User: The surface in question is a patch of helices rich in leucine and isoleucine, edged by loops with both charged and greasy residues, and next to it a strand region. It belongs to an XRE-family transcriptional regulator from Actinomycetes, a family whose helix-turn-helix domains typically bind DNA. The binder is a 63-residue miniprotein.
Target sequence: MSEIGKVPLAANLRRLRRQNDLSVVELARRAEMSRATLTQIEAGGGNPTLDTLYALATALDAGLADLITEPDAVVPPRVVPRGEGTRVAGEAVEAWLLHTTAGRATSTEIYDFRLHNAVAQHSTGHPRGTHEHLHLYSGRILVGPVGATVEIGAGDFATFDAGRDHLYQRVGKQQVRGLLVITRNQP
Starting binder, the first template: MKLKFDFIFPSDPRELFRAILRKILEELRERGITGFTLNELIEATKFEVRIYQRIRARRRARR

Predicted structure:
Amino acid sequence: MSEIGKVPLAANLRRLRRQNDLSVVELARRAEMSRATLTQIEAGGGNPTLDTLYALATALDAGLADLITEPDAVVPPRVVPRGEGTRVAGEAVEAWLLHTTAGRATSTEIYDFRLHNAVAQHSTGHPRGTHEHLHLYSGRILVGPVGATVEIGAGDFATFDAGRDHLYQRVGKQQVRGLLVITRNQP
Amino acid sequence: MKLKFDFIFPSDPRELFRAILRKILEELRERGITGFTLNELIEATKFEVRIYQRIRARRRARR
Repeated sequence: MSEIGKVPLAANLRRLRRQNDLSVVELARRAEMSRATLTQIEAGGGNPTLDTLYALATALDAGLADLITEPDAVVPPRVVPRGEGTRVAGEAVEAWLLHTTAGRATSTEIYDFRLHNAVAQHSTGHPRGTHEHLHLYSGRILVGPVGATVEIGAGDFATFDAGRDHLYQRVGKQQVRGLLVITRNQP
Repeated sequence: MKLKFDFIFPSDPRELFRAILRKILEELRERGITGFTLNELIEATKFEVRIYQRIRARRRARR
């Protein structure tokens, strides 16, 4: 199926015209073209110029690129099955990268997070603007910036400034599992 | 915890087509070209997408 072309144009014109409650005659008038010409275009025919396409887009209050390309498809959820994320490990931390997003000034990483021993996992500070957010499914953990740690347990959520040196340490013997989200704002 | 990930720079193939199409349309508008037809736009966009995809494939193969 073509990413652009006459088939998407025809379908988009019919859809947008009906959404705007316009007849073919009314749209043709707004776009300063004959009814016959618009009928041909809505049937998948013709080879309109950019002038014609812009006139139609303006009359429909639509963007030209969106008029001549297929509408966005419904994208199903992406699934990362248990154990299939990219693995990252430290002295006590074991984590699997589940999802990333990256914008111009921001980024997010989402990990399946585990502590497999009681050794304190230390991390040097990340770039300024980095925060970590941890929701525990099980266990108890000492977490946060060095000198300002707190203890949390299953069902608790903590967020902290990861631009400072920080640590994670299992408390007790229960397995620690949770979701770790790292967000970055870059200047 | 210090974790890094590689940034991925192109989006899916559909977004690539849209981005290239928008760039071509901007250039045509800036140059005042109004007689460019839909068929010409389709071919120009397809051509530029193929070039970009070849460049991307070569960069991946070098890793």
What holds the two together, and how is a change judged?

Reply: Everything here is computed, not measured: the structures are models, and each change in binding is a structure prediction model's own rating of that variant's interface. In the starting model, the binder's first helix lays Leu21, Leu25 and Leu28 on the target's Ile68, Leu64 and Leu50, while Arg18 pairs with the target's Glu70. The loop after it and the start of the second helix, binder residues 34 to 39, hydrogen-bond along target residues 47 to 51.

User: Round one is the substitution leucine 25 to methionine, in the middle of the first helix. The leucine packs against the target's Leu64. What happens?

Reply: Predicted binding is essentially unchanged, so the template stays as it is. Met25 reaches Leu50 and Ile68 as well as Leu64, but the pose shifts, and Leu28 and Phe36 of the binder lose their contact with Leu50. The new contacts probably just offset the lost ones.

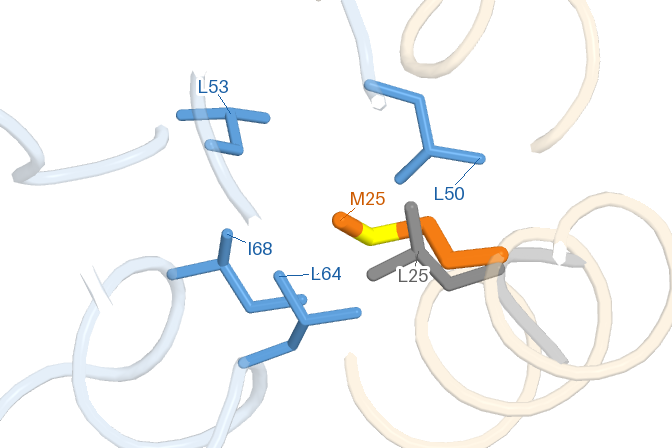
Leucine 25 to methionine near the target's Leu50, Leu53, Leu64 and Ile68, with the old side chain gray, the new one orange and the target's residues blue. Dashes in these pictures mark polar contacts in a single prediction; the discussion ignores those that don't recur across predictions.

User: Round two is phenylalanine 5 to arginine, in the loop leading into the first helix. The phenylalanine has no lasting contact with the target. Does a charge help there?

Reply: The calculation neither favors nor disfavors it, and the template is kept. Arg5 forms a salt bridge with the target's Glu109 and lies against Thr86 and Val88. Opposite charges explain the pairing, but it may be too exposed to add much.

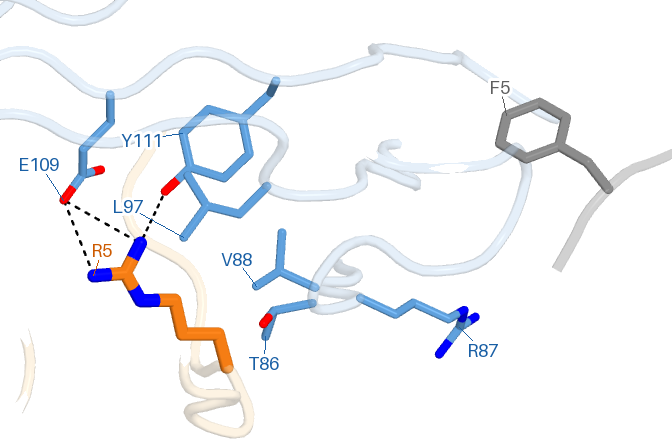
Phenylalanine 5 to arginine beside the target's Thr86, Arg87, Val88, Leu97, Glu109 and Tyr111.

User: Round three is arginine 22 to leucine on the first helix. The arginine only grazes the target's Ala65. And the result?

Reply: The modelled interface rates about the same, so the template does not change. Leu22 packs on Ala65 and Thr69, as an uncharged side chain can, but the pose shifts and Arg18 loses a hydrogen bond to the backbone of Glu70. That loss may cancel the benefit.

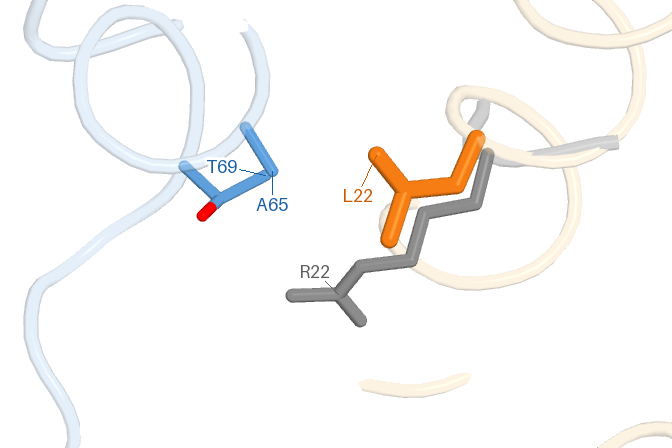
Arginine 22 to leucine next to the target's Ala65 and Thr69.

User: Round four joins two substitutions: arginine 22 to leucine again, and phenylalanine 36 to isoleucine in the loop between the helices. Phe36 packs on the target's Leu50 and shares a backbone hydrogen bond with it. How does the pair fare?

Reply: The pair is predicted to stabilize the complex, and it becomes the new template. Ile36 keeps both the packing and the backbone hydrogen bond, Leu22 rests on Ala65, and Leu25 now reaches Leu50. Since Leu22 alone made no difference, the gain seems to need Ile36, by itself or together with Leu22; a smaller greasy side chain may simply fit better against Leu50.

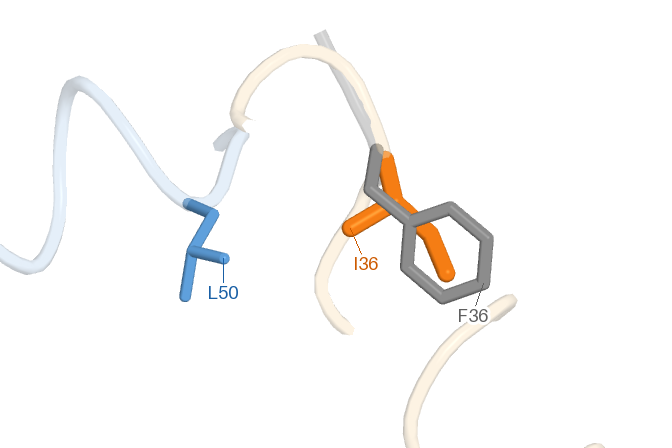
Phenylalanine 36 to isoleucine against the target's Leu50.

User: Round five tries phenylalanine 5 to arginine on this template, where the phenylalanine packs on the target's Glu109 and Tyr111. Is the answer different?

Reply: No, there is no meaningful predicted gain or loss, and the template stays. Arg5 again pairs with Glu109 and adds a hydrogen bond to Tyr111. Polar contacts appear to replace the aromatic packing at about equal value.

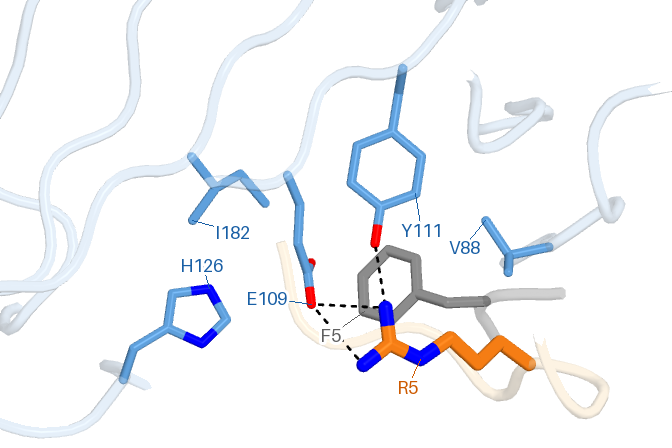
Phenylalanine 5 to arginine near the target's Val88, Glu109, Tyr111, His126 and Ile182.

User: Round six returns to leucine 25 to methionine. In this template the leucine already touches the target's Leu50, Leu64 and Ile68. What does the swap do now?

Reply: It is favored by the calculation, and methionine 25 joins the template. Met25 touches the same three residues, while its neighbor Leu22 gains contact with Leu64 and Ile68. Methionine's flexible side chain may let the surrounding residues settle better, though its own contacts don't show why it wins here and not in round one.

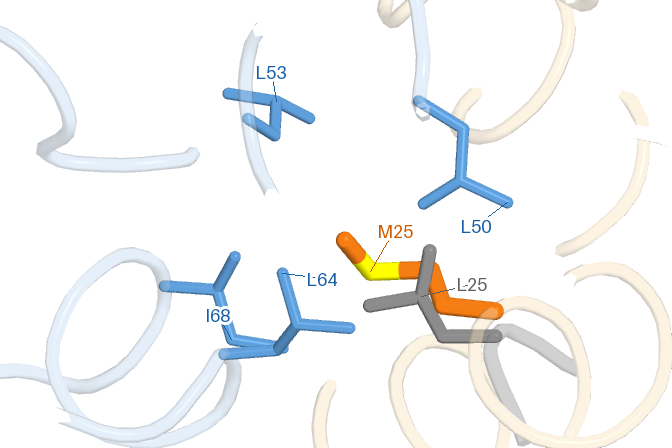
Leucine 25 to methionine, on the later template, among the target's Leu50, Leu53, Leu64 and Ile68.

User: Round seven is proline 10 to tyrosine, in the loop before the first helix. The proline brushes the target's Arg78. Does a large aromatic do more?

Reply: Predicted binding holds level, and the template is unchanged. Tyr10 does pack on Arg78, but Ile8 loses Leu97 and Leu41 loses Leu50. The added aromatic surface probably only makes up for those losses.

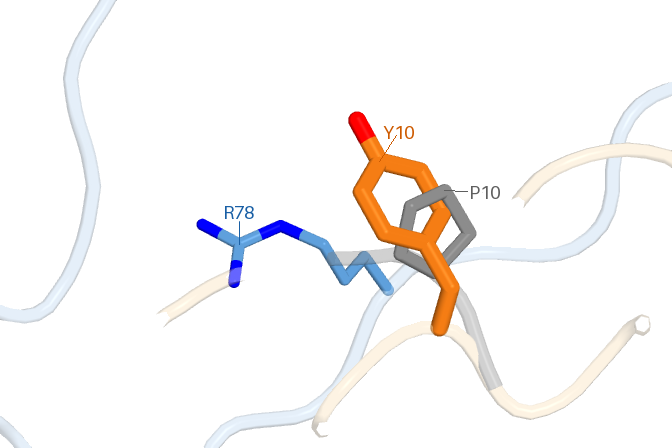
Proline 10 to tyrosine beside the target's Arg78.

User: Round eight is arginine 29 to leucine, toward the end of the first helix. The arginine lies on the target's Tyr54. What becomes of that contact?

Reply: The contact stays and the modelled interface improves, so leucine 29 enters the template. Leu29 packs on Tyr54 too, and the gain comes even though Thr34 loses one of its hydrogen bonds with Asp51. An uncharged side chain likely suits this greasy, aromatic spot better than a charged one.

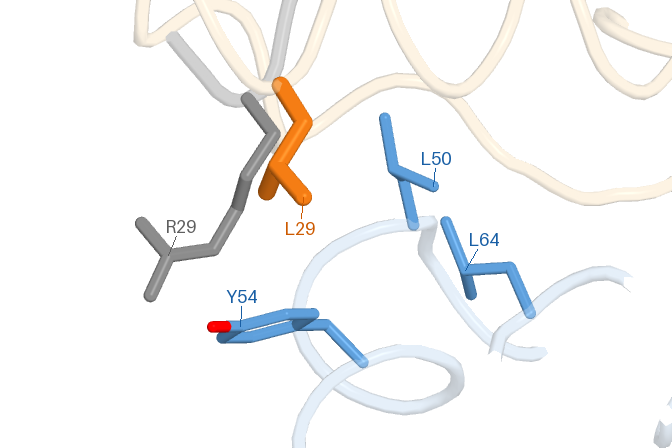
Arginine 29 to leucine near the target's Leu50, Tyr54 and Leu64.

User: Round nine is isoleucine 8 to alanine, in the first loop, where the isoleucine packs on the target's Arg78. How much does that side chain matter?

Reply: Little, by this estimate: predicted binding barely moves, and the template stays. Ala8 is too small to keep a lasting contact with the target, so the isoleucine's packing on Arg78 probably contributes little.

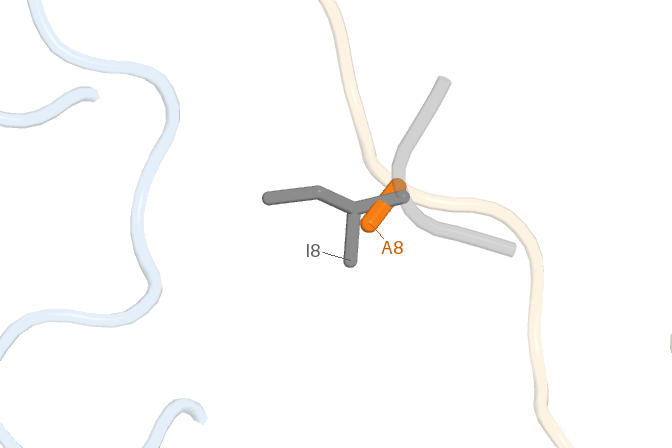
Isoleucine 8 to alanine, with no target residue close enough to be drawn.

User: Round ten changes two first-helix positions: methionine 25 to proline and leucine 29 to threonine. Met25 covers the target's Leu50, Leu64 and Ile68, and Leu29 covers Tyr54. What follows?

Reply: The pair is predicted to destabilize the complex, so the template is kept. Pro25 loses Ile68, Thr29 gains a hydrogen bond to Tyr54 while still touching it, and the pose shifts, breaking the salt bridge between Arg18 and Glu70. Proline is a poor fit inside a helix and may be the main problem, but the two changes were not separated.

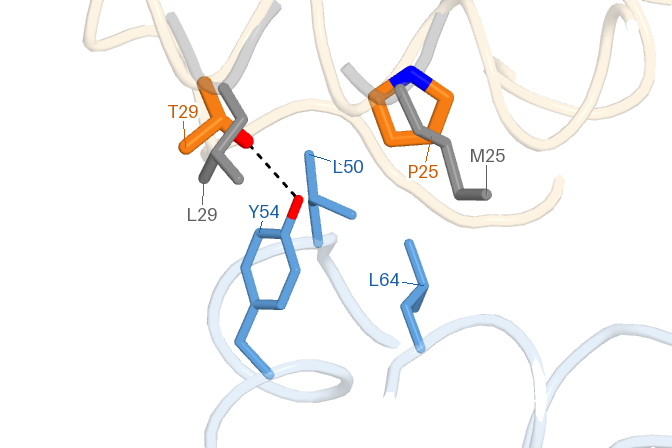
Methionine 25 to proline and leucine 29 to threonine, near the target's Leu50, Tyr54 and Leu64.

User: Round eleven is phenylalanine 5 to arginine on the current template, where the phenylalanine packs on the target's Thr86 and Leu97. Does the position respond this time?

Reply: It comes out even once more, and the template remains. Arg5 keeps Leu97 and forms the salt bridge with Glu109, while Met1 and Lys2 pick up hydrogen bonds with the target. This spot seems to accept either greasy packing or a positive charge.

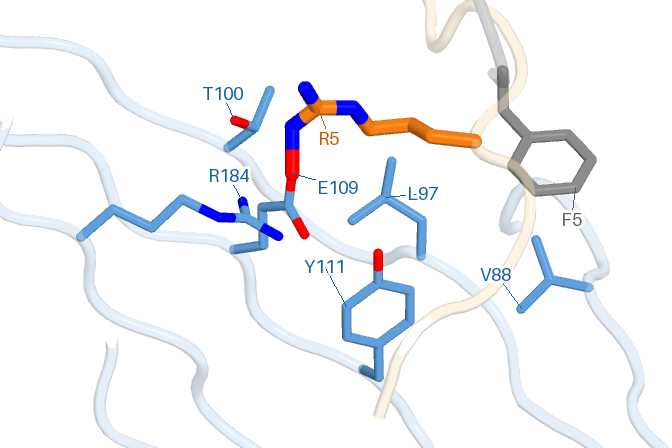
Phenylalanine 5 to arginine with the target's Val88, Leu97, Thr100, Glu109, Tyr111 and Arg184.

User: Round twelve pairs lysine 46 to isoleucine, on the second helix, with arginine 63 to histidine, at the binder's tail. Each makes only marginal contact, Lys46 with the target's Gly5 and Arg63 with Gly83. Any effect?

Reply: The calculation sees no real difference, and the template stands. Ile46 packs on Gly5, whereas His63 finds no lasting partner. Glycine has no side chain to pack against, which may limit what isoleucine can earn.

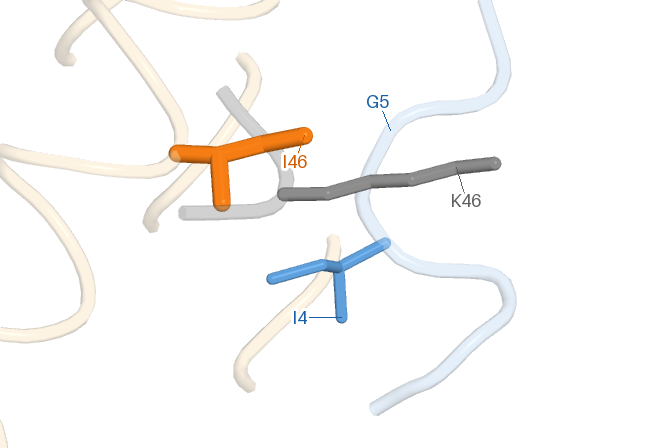
Lysine 46 to isoleucine by the target's Ile4 and Gly5.

User: Round thirteen combines leucine 3 to arginine, near the start of the chain, with arginine 60 to lysine, late in the second helix. Leu3 is at the fringe of the target's Glu109, and Arg60 has a salt bridge with Glu84. What is the balance?

Reply: Predicted binding is about equal, so the template does not move. Arg3 pairs with Glu109 but sits near the like-charged Arg184, and Lys60 loses Glu84 altogether. One salt bridge is in effect exchanged for another, which may explain the tie.

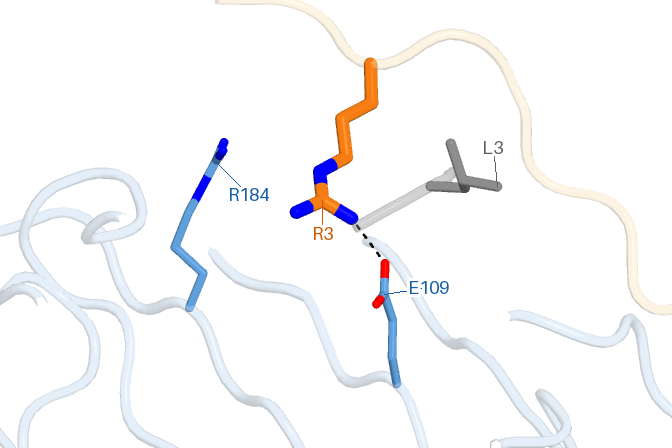
Leucine 3 to arginine between the target's Glu109 and Arg184.

User: Round fourteen takes arginine 60 to methionine together with arginine 63 to glutamate. Arg60 pairs with the target's Glu84, and Arg63 skirts Gly83. Where does that lead?

Reply: To no clear predicted gain or loss, with the template retained. Met60 packs on Val88, Leu97 and Tyr111, and Glu63 touches Val88. The pose shifts, though, and Phe5 loses Leu97 while Arg18 loses Thr69, so the new greasy contacts may only replace old ones.

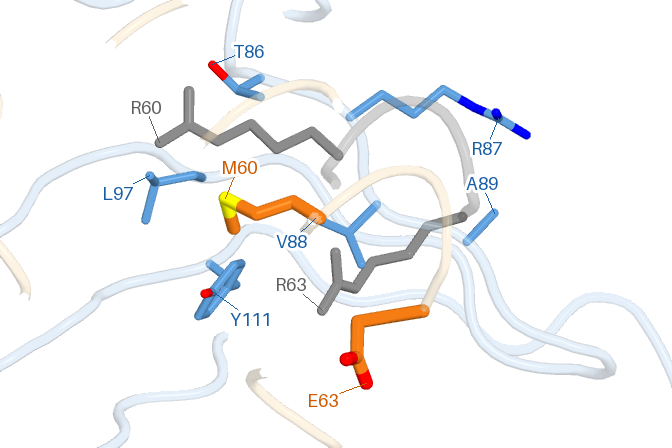
Arginine 60 to methionine and arginine 63 to glutamate near the target's Thr86, Arg87, Val88, Ala89, Leu97 and Tyr111.

User: Round fifteen is lysine 2 to histidine, at the start of the chain. The lysine scarcely meets the target's Val88. Does it count?

Reply: Hardly: the modelled interface is rated the same, and the template is kept. His2 has no steady contact with the target. With so little contact before or after, a flat result is unsurprising.

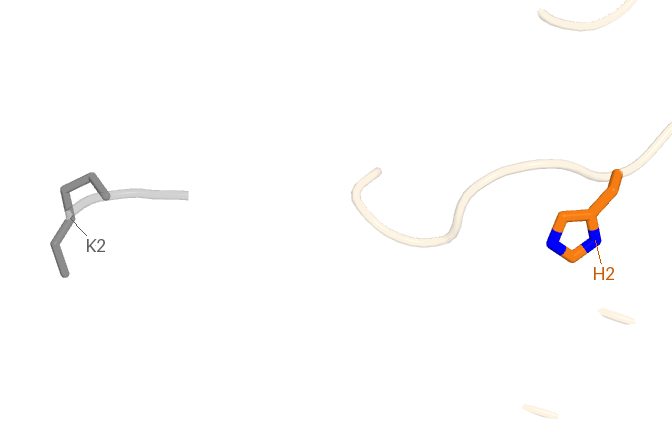
Lysine 2 to histidine, with no target residue close enough to be drawn.

User: Which design is best overall, then?

Reply: The template from round eight, which carries leucine 22, methionine 25, leucine 29 and isoleucine 36. Its predicted gain over the starting binder is large.
Final binder: MKLKFDFIFPSDPRELFRAILLKIMEELLERGITGITLNELIEATKFEVRIYQRIRARRRARR

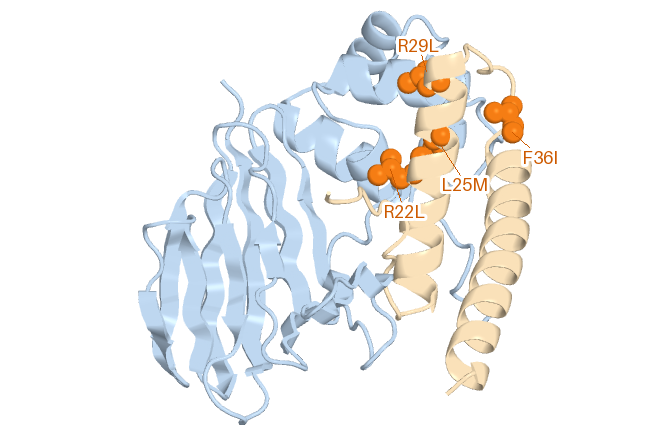
The whole final complex, target pale blue and binder pale orange, with the side chains that differ from the start as orange spheres.

User: What does this target want from a binder?

Reply: The predictions favor a greasy first helix. Positions 21, 22, 25 and 29 face the target's Leu50, Tyr54, Leu64, Ala65 and Ile68, and want uncharged, flexible side chains such as leucine or methionine. Leucine 29 is the clearest case, since it improves on arginine alone. Methionine 25 helps only once leucine 22 and isoleucine 36 are present, so context matters.

In the loop, isoleucine 36 looks better than phenylalanine against Leu50, though its gain came alongside leucine 22. Thr34, Thr37, Leu38 and Asn39 hydrogen-bond along target residues 47 to 51, and Arg18 pairs with Glu70; none of these was varied, so keeping them is the cautious choice.

The edges are forgiving. Position 5 takes phenylalanine or arginine equally, and changes at 2, 8 and 10 leave the prediction flat. So do the paired changes involving 3, 46, 60 and 63, where opposing effects could be hidden.

What to avoid is a charge facing Tyr54 and, more tentatively, proline at 25 or threonine at 29, which were only tested together. A new salt bridge at the rim, such as one with Glu109, is not predicted to add much by itself.